The binder covers a surface of an ArsR family transcriptional regulator from Desulfovibrionaceae that is made up of helices, neighboring loops and the exposed edge of a β-sheet. Leucines and isoleucines fill much of this surface, with lysines around them. The binder, a 72-residue miniprotein, lays its first helix across it and pairs its fourth strand with the sheet edge.

Target sequence: MAEKKGFDPDKLRTLIENGKTFSEIKDELDIAPATLKSHLLKLIQLDGKVYEIPEMGTRSFNPKVTKNGLKLSKQKVDALGFTEGKQVKIEKIADGEIKITQLD

Starting binder: NNEEPVPLSDEQARAVAMIAIDLLYDHIMENGLENELIIVVDFDLGDGYILRIVLDKRAKEIRIRLFRVIPN

Co-folded model of the target and the binder:
Amino acid sequence: MAEKKGFDPDKLRTLIENGKTFSEIKDELDIAPATLKSHLLKLIQLDGKVYEIPEMGTRSFNPKVTKNGLKLSKQKVDALGFTEGKQVKIEKIADGEIKITQLD
Amino acid sequence: NNEEPVPLSDEQARAVAMIAIDLLYDHIMENGLENELIIVVDFDLGDGYILRIVLDKRAKEIRIRLFRVIPN
């Protein structure tokens, strides 16, 4: 019987700090990948710090900070209607507001 | 309702953006929205927190808001 899983910030934080991978955290918390990503968002907001999870970027998810922006995987480029081979820029434009634009 | 923005450092904003892109991608693919030009989606994170994403394919722009809903 599946049990409804709520956000447990202390447990998630501990797993991250112990160097667990995305798959290991997902399995240990017994939650869907999308749920874990949502919990990561909440944890980042709650703690005011960035967390890195090994193997989360196997689908080109890991951010790379560059002067000219961030490259996206082909699958994401296609789904977003962006142009393959272009970089994107991430800007914080106000409190709690982020704008992502394709660079020409 | 009042929408109280969640303050984010630049480092946090980039992390949030990457997670938001992944959530948006999953949403598009799961709901067959590949041909929609404008996509608006709210992710209810619980405890009043909302991640709102607006994709505008013609503008090649994604706007992301992370905020908490405060009852009036």

However plausible they look, all structures and binding effects described here are computed, not measured. Each mutant is made from the working design, the best binder so far, and every swap is in the binder.

## Mutant 1: I64V

I64, in the binder's fourth strand, makes a backbone hydrogen bond with target I98 and packs against target I98 and I100. With I64V, the binder is predicted to bind the target about as tightly. Valine keeps the hydrogen bond but loses the packing, which suggests that the extra carbon of isoleucine adds little. The starting binder remains the working design.

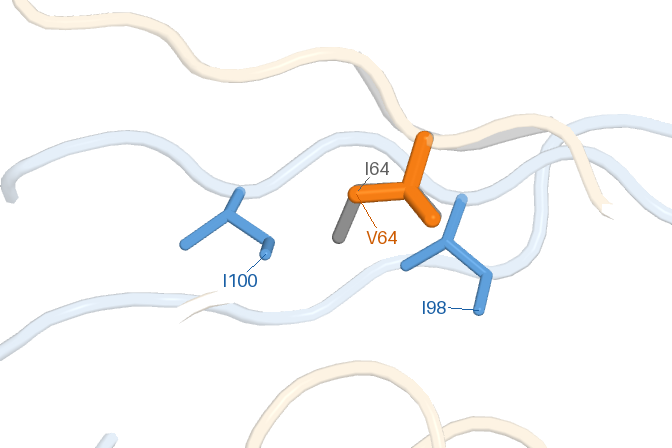
I64V beside target I98 and I100, with the old side chain in gray, the new one in orange and target residues in blue. Dashes in these pictures mark polar contacts in a single prediction; the text goes by what most predictions agree on, which may be fewer bonds.

## Mutant 2: L45P

L45, in the second strand, rests on target S38, L41 and K42, and its backbone hydrogen-bonds to that lysine. L45P, compared with the working design, is predicted to preserve affinity. Proline touches only target S38, and binder I19 loses contact with target K37. The contacts do not explain why these losses cost so little. L45 stays.

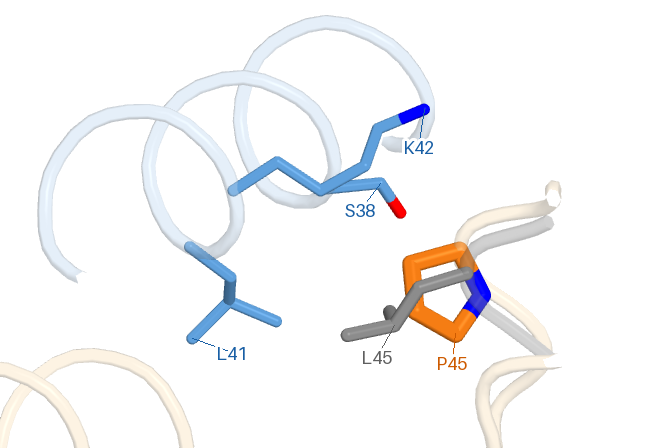
L45P with target S38, L41 and K42.

## Mutant 3: Q12M and A17G

Both positions lie in the first helix. Q12 touches target I44 and G48 and hydrogen-bonds to the I44 backbone, while A17 sits against target I90 and I100. Under Q12M and A17G, predicted affinity goes up, and this mutant becomes the working design.

M12 gives up the hydrogen bond but adds target K49 to its packing, and G17 only grazes the target. Binder L8, R14 and L51 gain contacts with target I98, I90 and L41, respectively. Losses include the salt bridge from binder D10 to target K92 and the backbone bond from binder K60 to target Q102. Methionine may suit the nonpolar patch around target I44, and glycine may let the helix settle differently, but neither swap is tested alone.

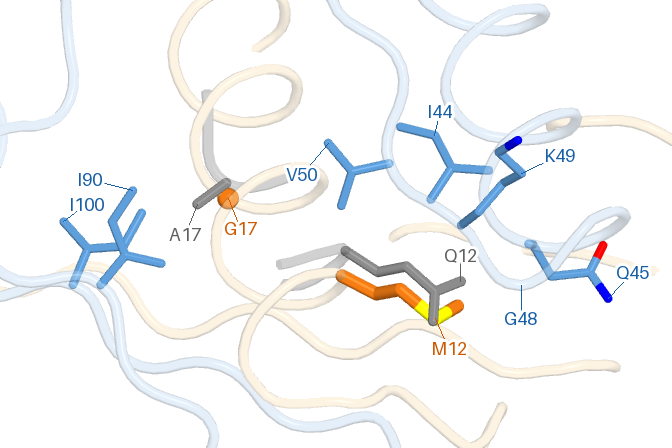
Q12M and A17G with target I44, G48, K49, I90 and I100.

## Mutant 4: K57F

Binder K57, in a loop, lies against target L80 and G81 and hydrogen-bonds to the backbone of target A79. Our model suggests that K57F leaves recognition of the target about the same. Phenylalanine keeps both packing contacts without the hydrogen bond, so that bond seems dispensable. The swap is not carried forward.

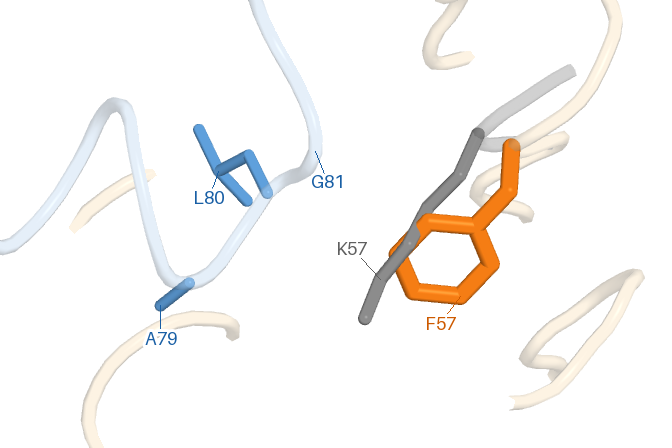
K57F with target A79, L80 and G81.

## Mutant 5: A13N

A13, in the first helix, tucks against target K92 and I98. With A13N, the binder is predicted to bind less tightly. Asparagine keeps only the I98 contact. Nearby, binder L8 loses its backbone hydrogen bond to target K92, and binder M12 and R14 part from target K49 and I90. A few contacts form elsewhere, but the larger polar side chain probably fits this close approach poorly. A13 stays.

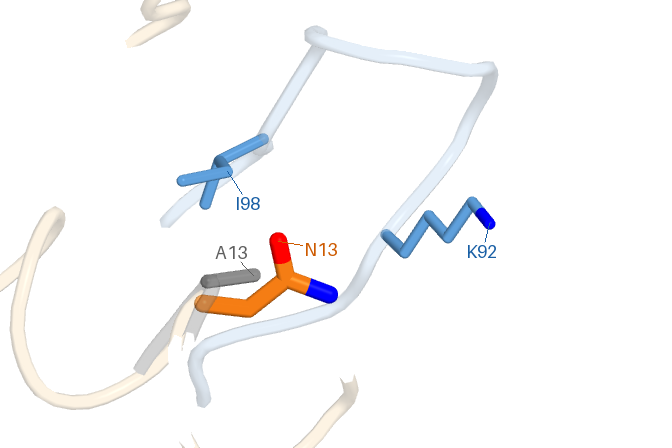
A13N with target K92 and I98.

## Mutant 6: I62M

I62, in the fourth strand, touches target L80, F82 and I100 and pairs with the I100 backbone. I62M, compared with the working design, is predicted to preserve affinity. Methionine retains the packing and hydrogen bond with target I100 but leaves the other two residues. Strand pairing plus a nonpolar side chain may be enough here. The working design keeps I62.

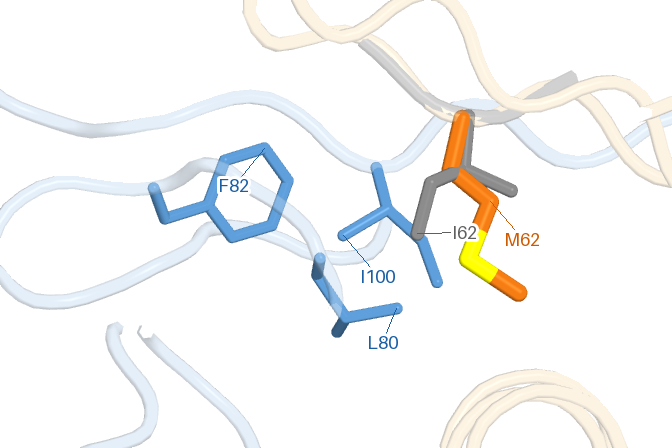
I62M with target L80, F82 and I100.

## Mutant 7: D10N and M18S

In the first helix, D10 now only brushes target K92, and M18 leans on target L70. Under D10N and M18S, computed affinity holds steady. N10 remains marginal and S18 makes only glancing contacts, while binder R14 picks up target V65, T66 and K67. These gains may offset the lost methionine packing. Neither swap is kept.

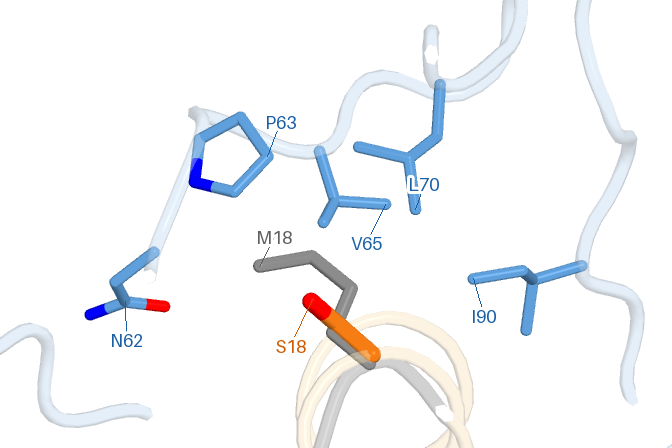
M18S with target N62, P63, V65, L70 and I90.

## Mutant 8: E61F

E61, in the fourth strand, lies across target K99 and T101. Our model suggests that E61F has little effect on recognition. Phenylalanine touches the same two residues, so the position seems not to depend on a negative charge. The working design is unchanged.

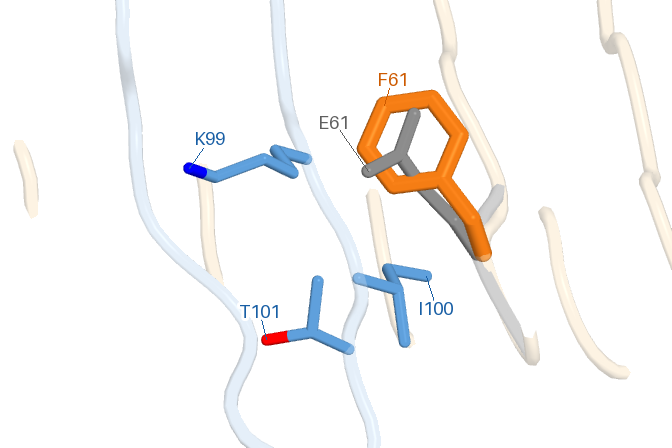
E61F with target K99, I100 and T101.

## Mutant 9: R58G and R63L

Binder R58, in a loop, has no lasting target contact, while R63, in the fourth strand, sits near the similarly charged target K99. With R58G and R63L, the binder is expected to bind about as tightly. L63 packs against target K99, and binder E61 forms a salt bridge with that lysine while losing target T101. Removing the like-charge pairing looks favorable, but the repulsion may be weak to begin with. Both arginines stay.

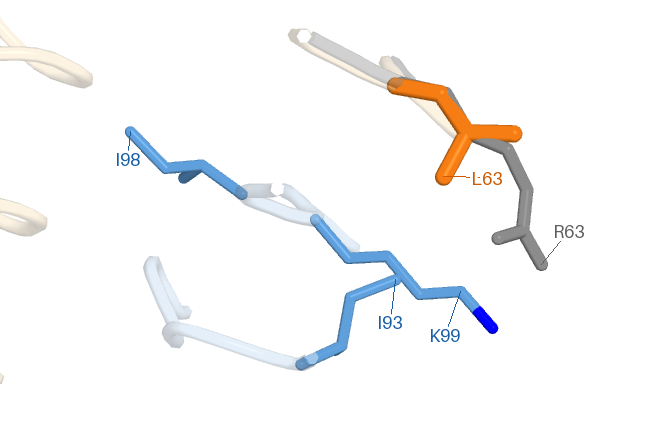
R63L with target I93, I98 and K99.

## Mutant 10: A13S

This swap adds a hydroxyl to binder A13, the helix residue facing target K92 and I98. A13S, compared with the working design, is predicted to preserve affinity. Serine holds both contacts, although binder L8 slips off target I98. Set beside A13N, this suggests that small size matters more here than strictly nonpolar character. Alanine is retained.

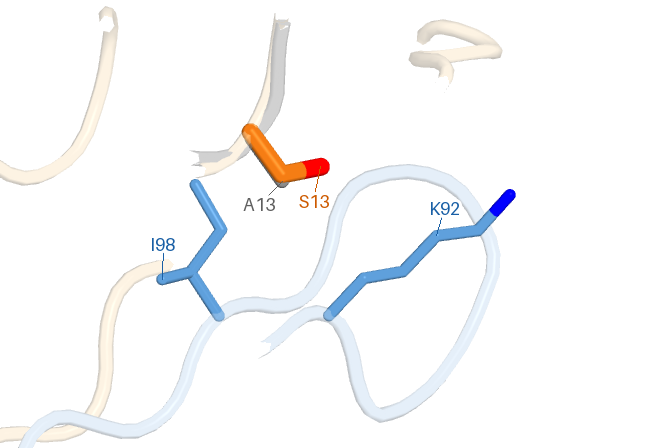
A13S with target K92 and I98.

## Mutant 11: L55F

L55, in the third strand, contacts target L80. Under L55F, modelled affinity holds steady. The ring reaches target F82 as well, but binder I28 loses target A79, and binder K57 loses its contacts with target A79 and G81. The added bulk seems to trade one set of contacts for another, and the swap is set aside.

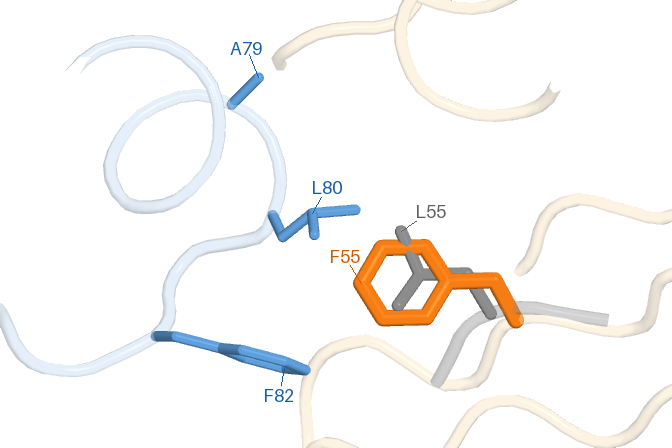
L55F with target A79, L80 and F82.

## Mutant 12: L23M

L23, in the first helix, rests against target K37. Our model suggests that L23M enhances recognition of the target. It joins Q12M and A17G in the working design.

Methionine reaches both target K37 and L41. Salt bridges form from binder D22 to target K37 and from binder R65 to target E97, while a few packing contacts lapse, including binder L51 with target L41. As the only swap, L23M accounts for the predicted gain. Its flexible, unbranched side chain probably spans the lysine's hydrocarbon stem and the nearby leucine more easily.

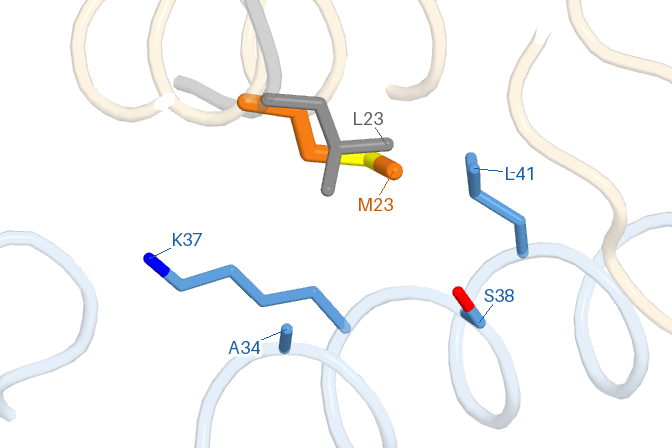
L23M with target A34, K37, S38 and L41.

## Mutant 13: S9T and R14Q

S9, in the loop before the first helix, skims target K92, and R14, within the helix, packs against target I90. With S9T and R14Q, the binder is predicted to bind about as tightly. T9 stays peripheral, and Q14 keeps the packing while adding a hydrogen bond to the target I90 backbone. That bond may do little more than replace one with water. Neither swap is adopted.

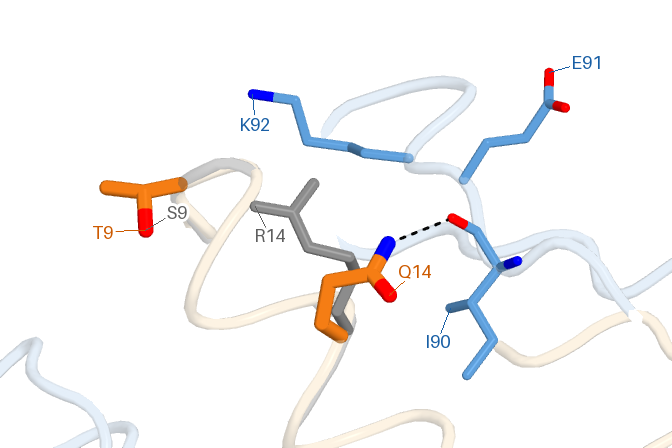
R14Q and S9T with target I90, E91 and K92.

## Mutant 14: S9D and I64Y

Binder S9 hardly meets target K92, whereas I64 pairs with the target I98 backbone and touches target I98 and I100. The S9D and I64Y pair, compared with the working design, is predicted to reduce affinity, and both swaps are dropped.

Y64 keeps the old contacts, and D9 has no stable ones. Despite some new packing elsewhere, binder V6 loses its backbone bond with target G96, and binder L8 and A13 lose target I98 and K92, respectively. The bulky tyrosine or the new charge may displace the binder's N-terminal segment, but their effects cannot be separated.

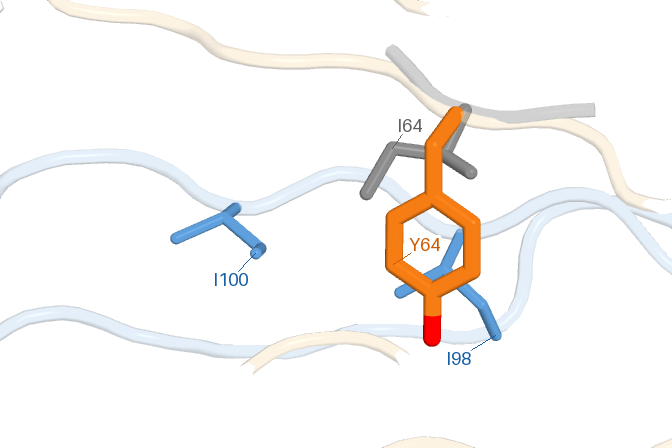
I64Y with target I98 and I100.

## Mutant 15: I64V

Binder I64 still lies against target I98 and I100, and valine is now tried with M12, G17 and M23 in place. Under I64V, predicted affinity again holds steady. V64 keeps its backbone bond and packing with target I98 but no longer reaches I100. A slightly smaller side chain seems tolerable in both backgrounds. I64 stays.

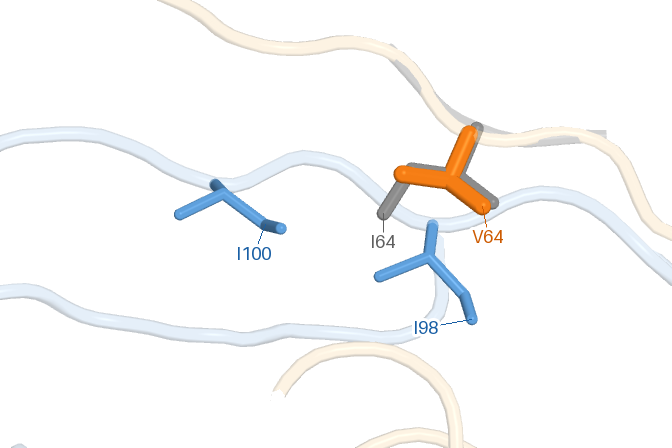
I64V with target I98 and I100.

## Mutant 16: Y25H

Y25, in the first helix, covers target Q75, K76 and A79. Our model suggests that Y25H does not appreciably affect recognition. Histidine touches only target K76, so the wider reach of tyrosine may contribute little. The working design keeps Y25.

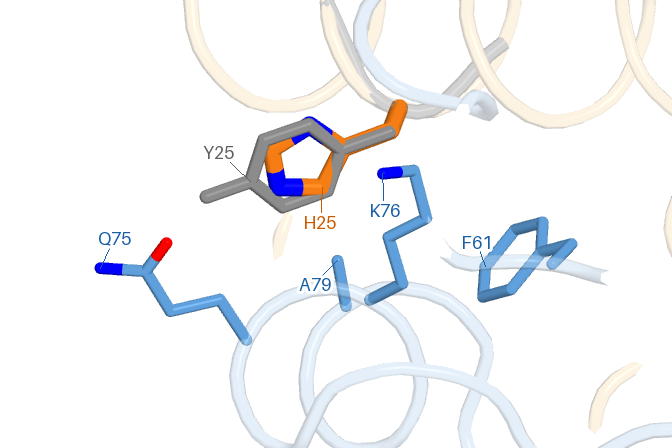
Y25H with target F61, Q75, K76 and A79.

## Mutant 17: V16I and G17A

In the first helix, V16 contacts target L41 and I98, and G17 lightly brushes target I90, I98 and I100. With V16I and G17A, the binder is predicted to bind less tightly. I16 adds target I44, and the restored alanine regains target I90 and I100. However, binder M12, A13 and L45 lose target K49, K92 and L41, respectively. Extra bulk at adjacent positions may shift the helix, though neither swap can be blamed alone. V16 and G17 stay.

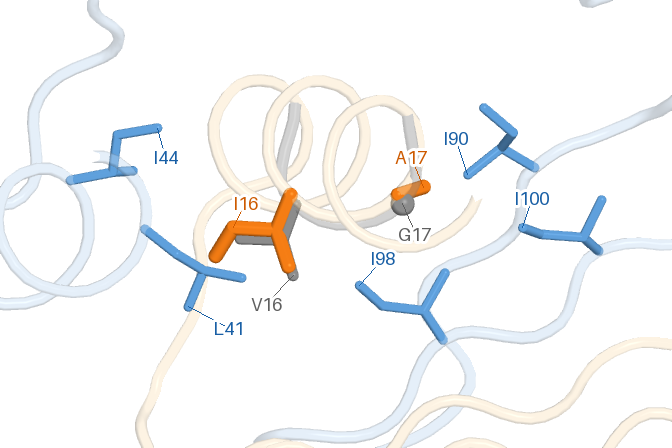
V16I and G17A with target L41, I44, I90, I98 and I100.

## Mutant 18: P7K

P7, in the loop before the first helix, makes no persistent target contact. P7K, compared with the working design, is predicted to preserve affinity. Lysine touches target D95 without forming a salt bridge. Binder D10 regains its salt bridge with target K92 as binder L8 loses target I98, possibly an even exchange. The swap is not kept.

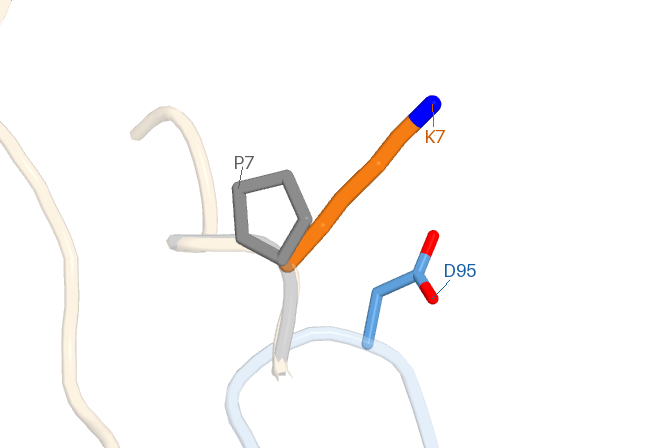
P7K with target D95.

## The best design and what the target favors

The best design carries Q12M, A17G and L23M. It is predicted to be far better than the starting binder, and its interface is modelled with confidence.

Final binder: NNEEPVPLSDEMARAVGMIAIDMLYDHIMENGLENELIIVVDFDLGDGYILRIVLDKRAKEIRIRLFRVIPN

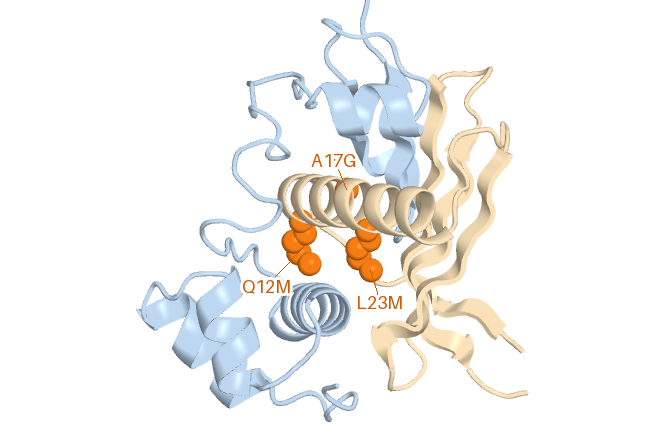
The whole final complex, with the target in pale blue, the binder in pale orange and side chains that differ from the start as orange spheres.

The predictions favor a binder helix with a closely fitting, mostly nonpolar face. Methionine at binder position 23 spans target K37 and L41. Methionine at 12, against target I44, G48 and K49, is favored together with glycine at 17. Position 13 suits a small residue, alanine or serine, facing target K92 and I98. Binder V16, I19 and I21 supply further hydrophobic packing, while acidic D22 and D26 pair with target K37, and D22 also with target K76.

The other main element is strand pairing, from the backbones of binder positions 62, 64 and 66 to target I100, I98 and G96. Medium nonpolar side chains fit here: isoleucine or methionine at 62, and isoleucine or valine at 64. Binder positions 7, 25, 45, 55, 57 and 61 accept the swaps tried without predicted gain.

The predictions disfavor asparagine at 13, enlarging 16 and 17 together, and tyrosine at 64 combined with aspartate at 9. Each of these mutants adds bulk near target I98 and loses the contact between binder position 13 and target K92, so this target appears to favor compact side chains where the binder's helix and strand meet its sheet edge.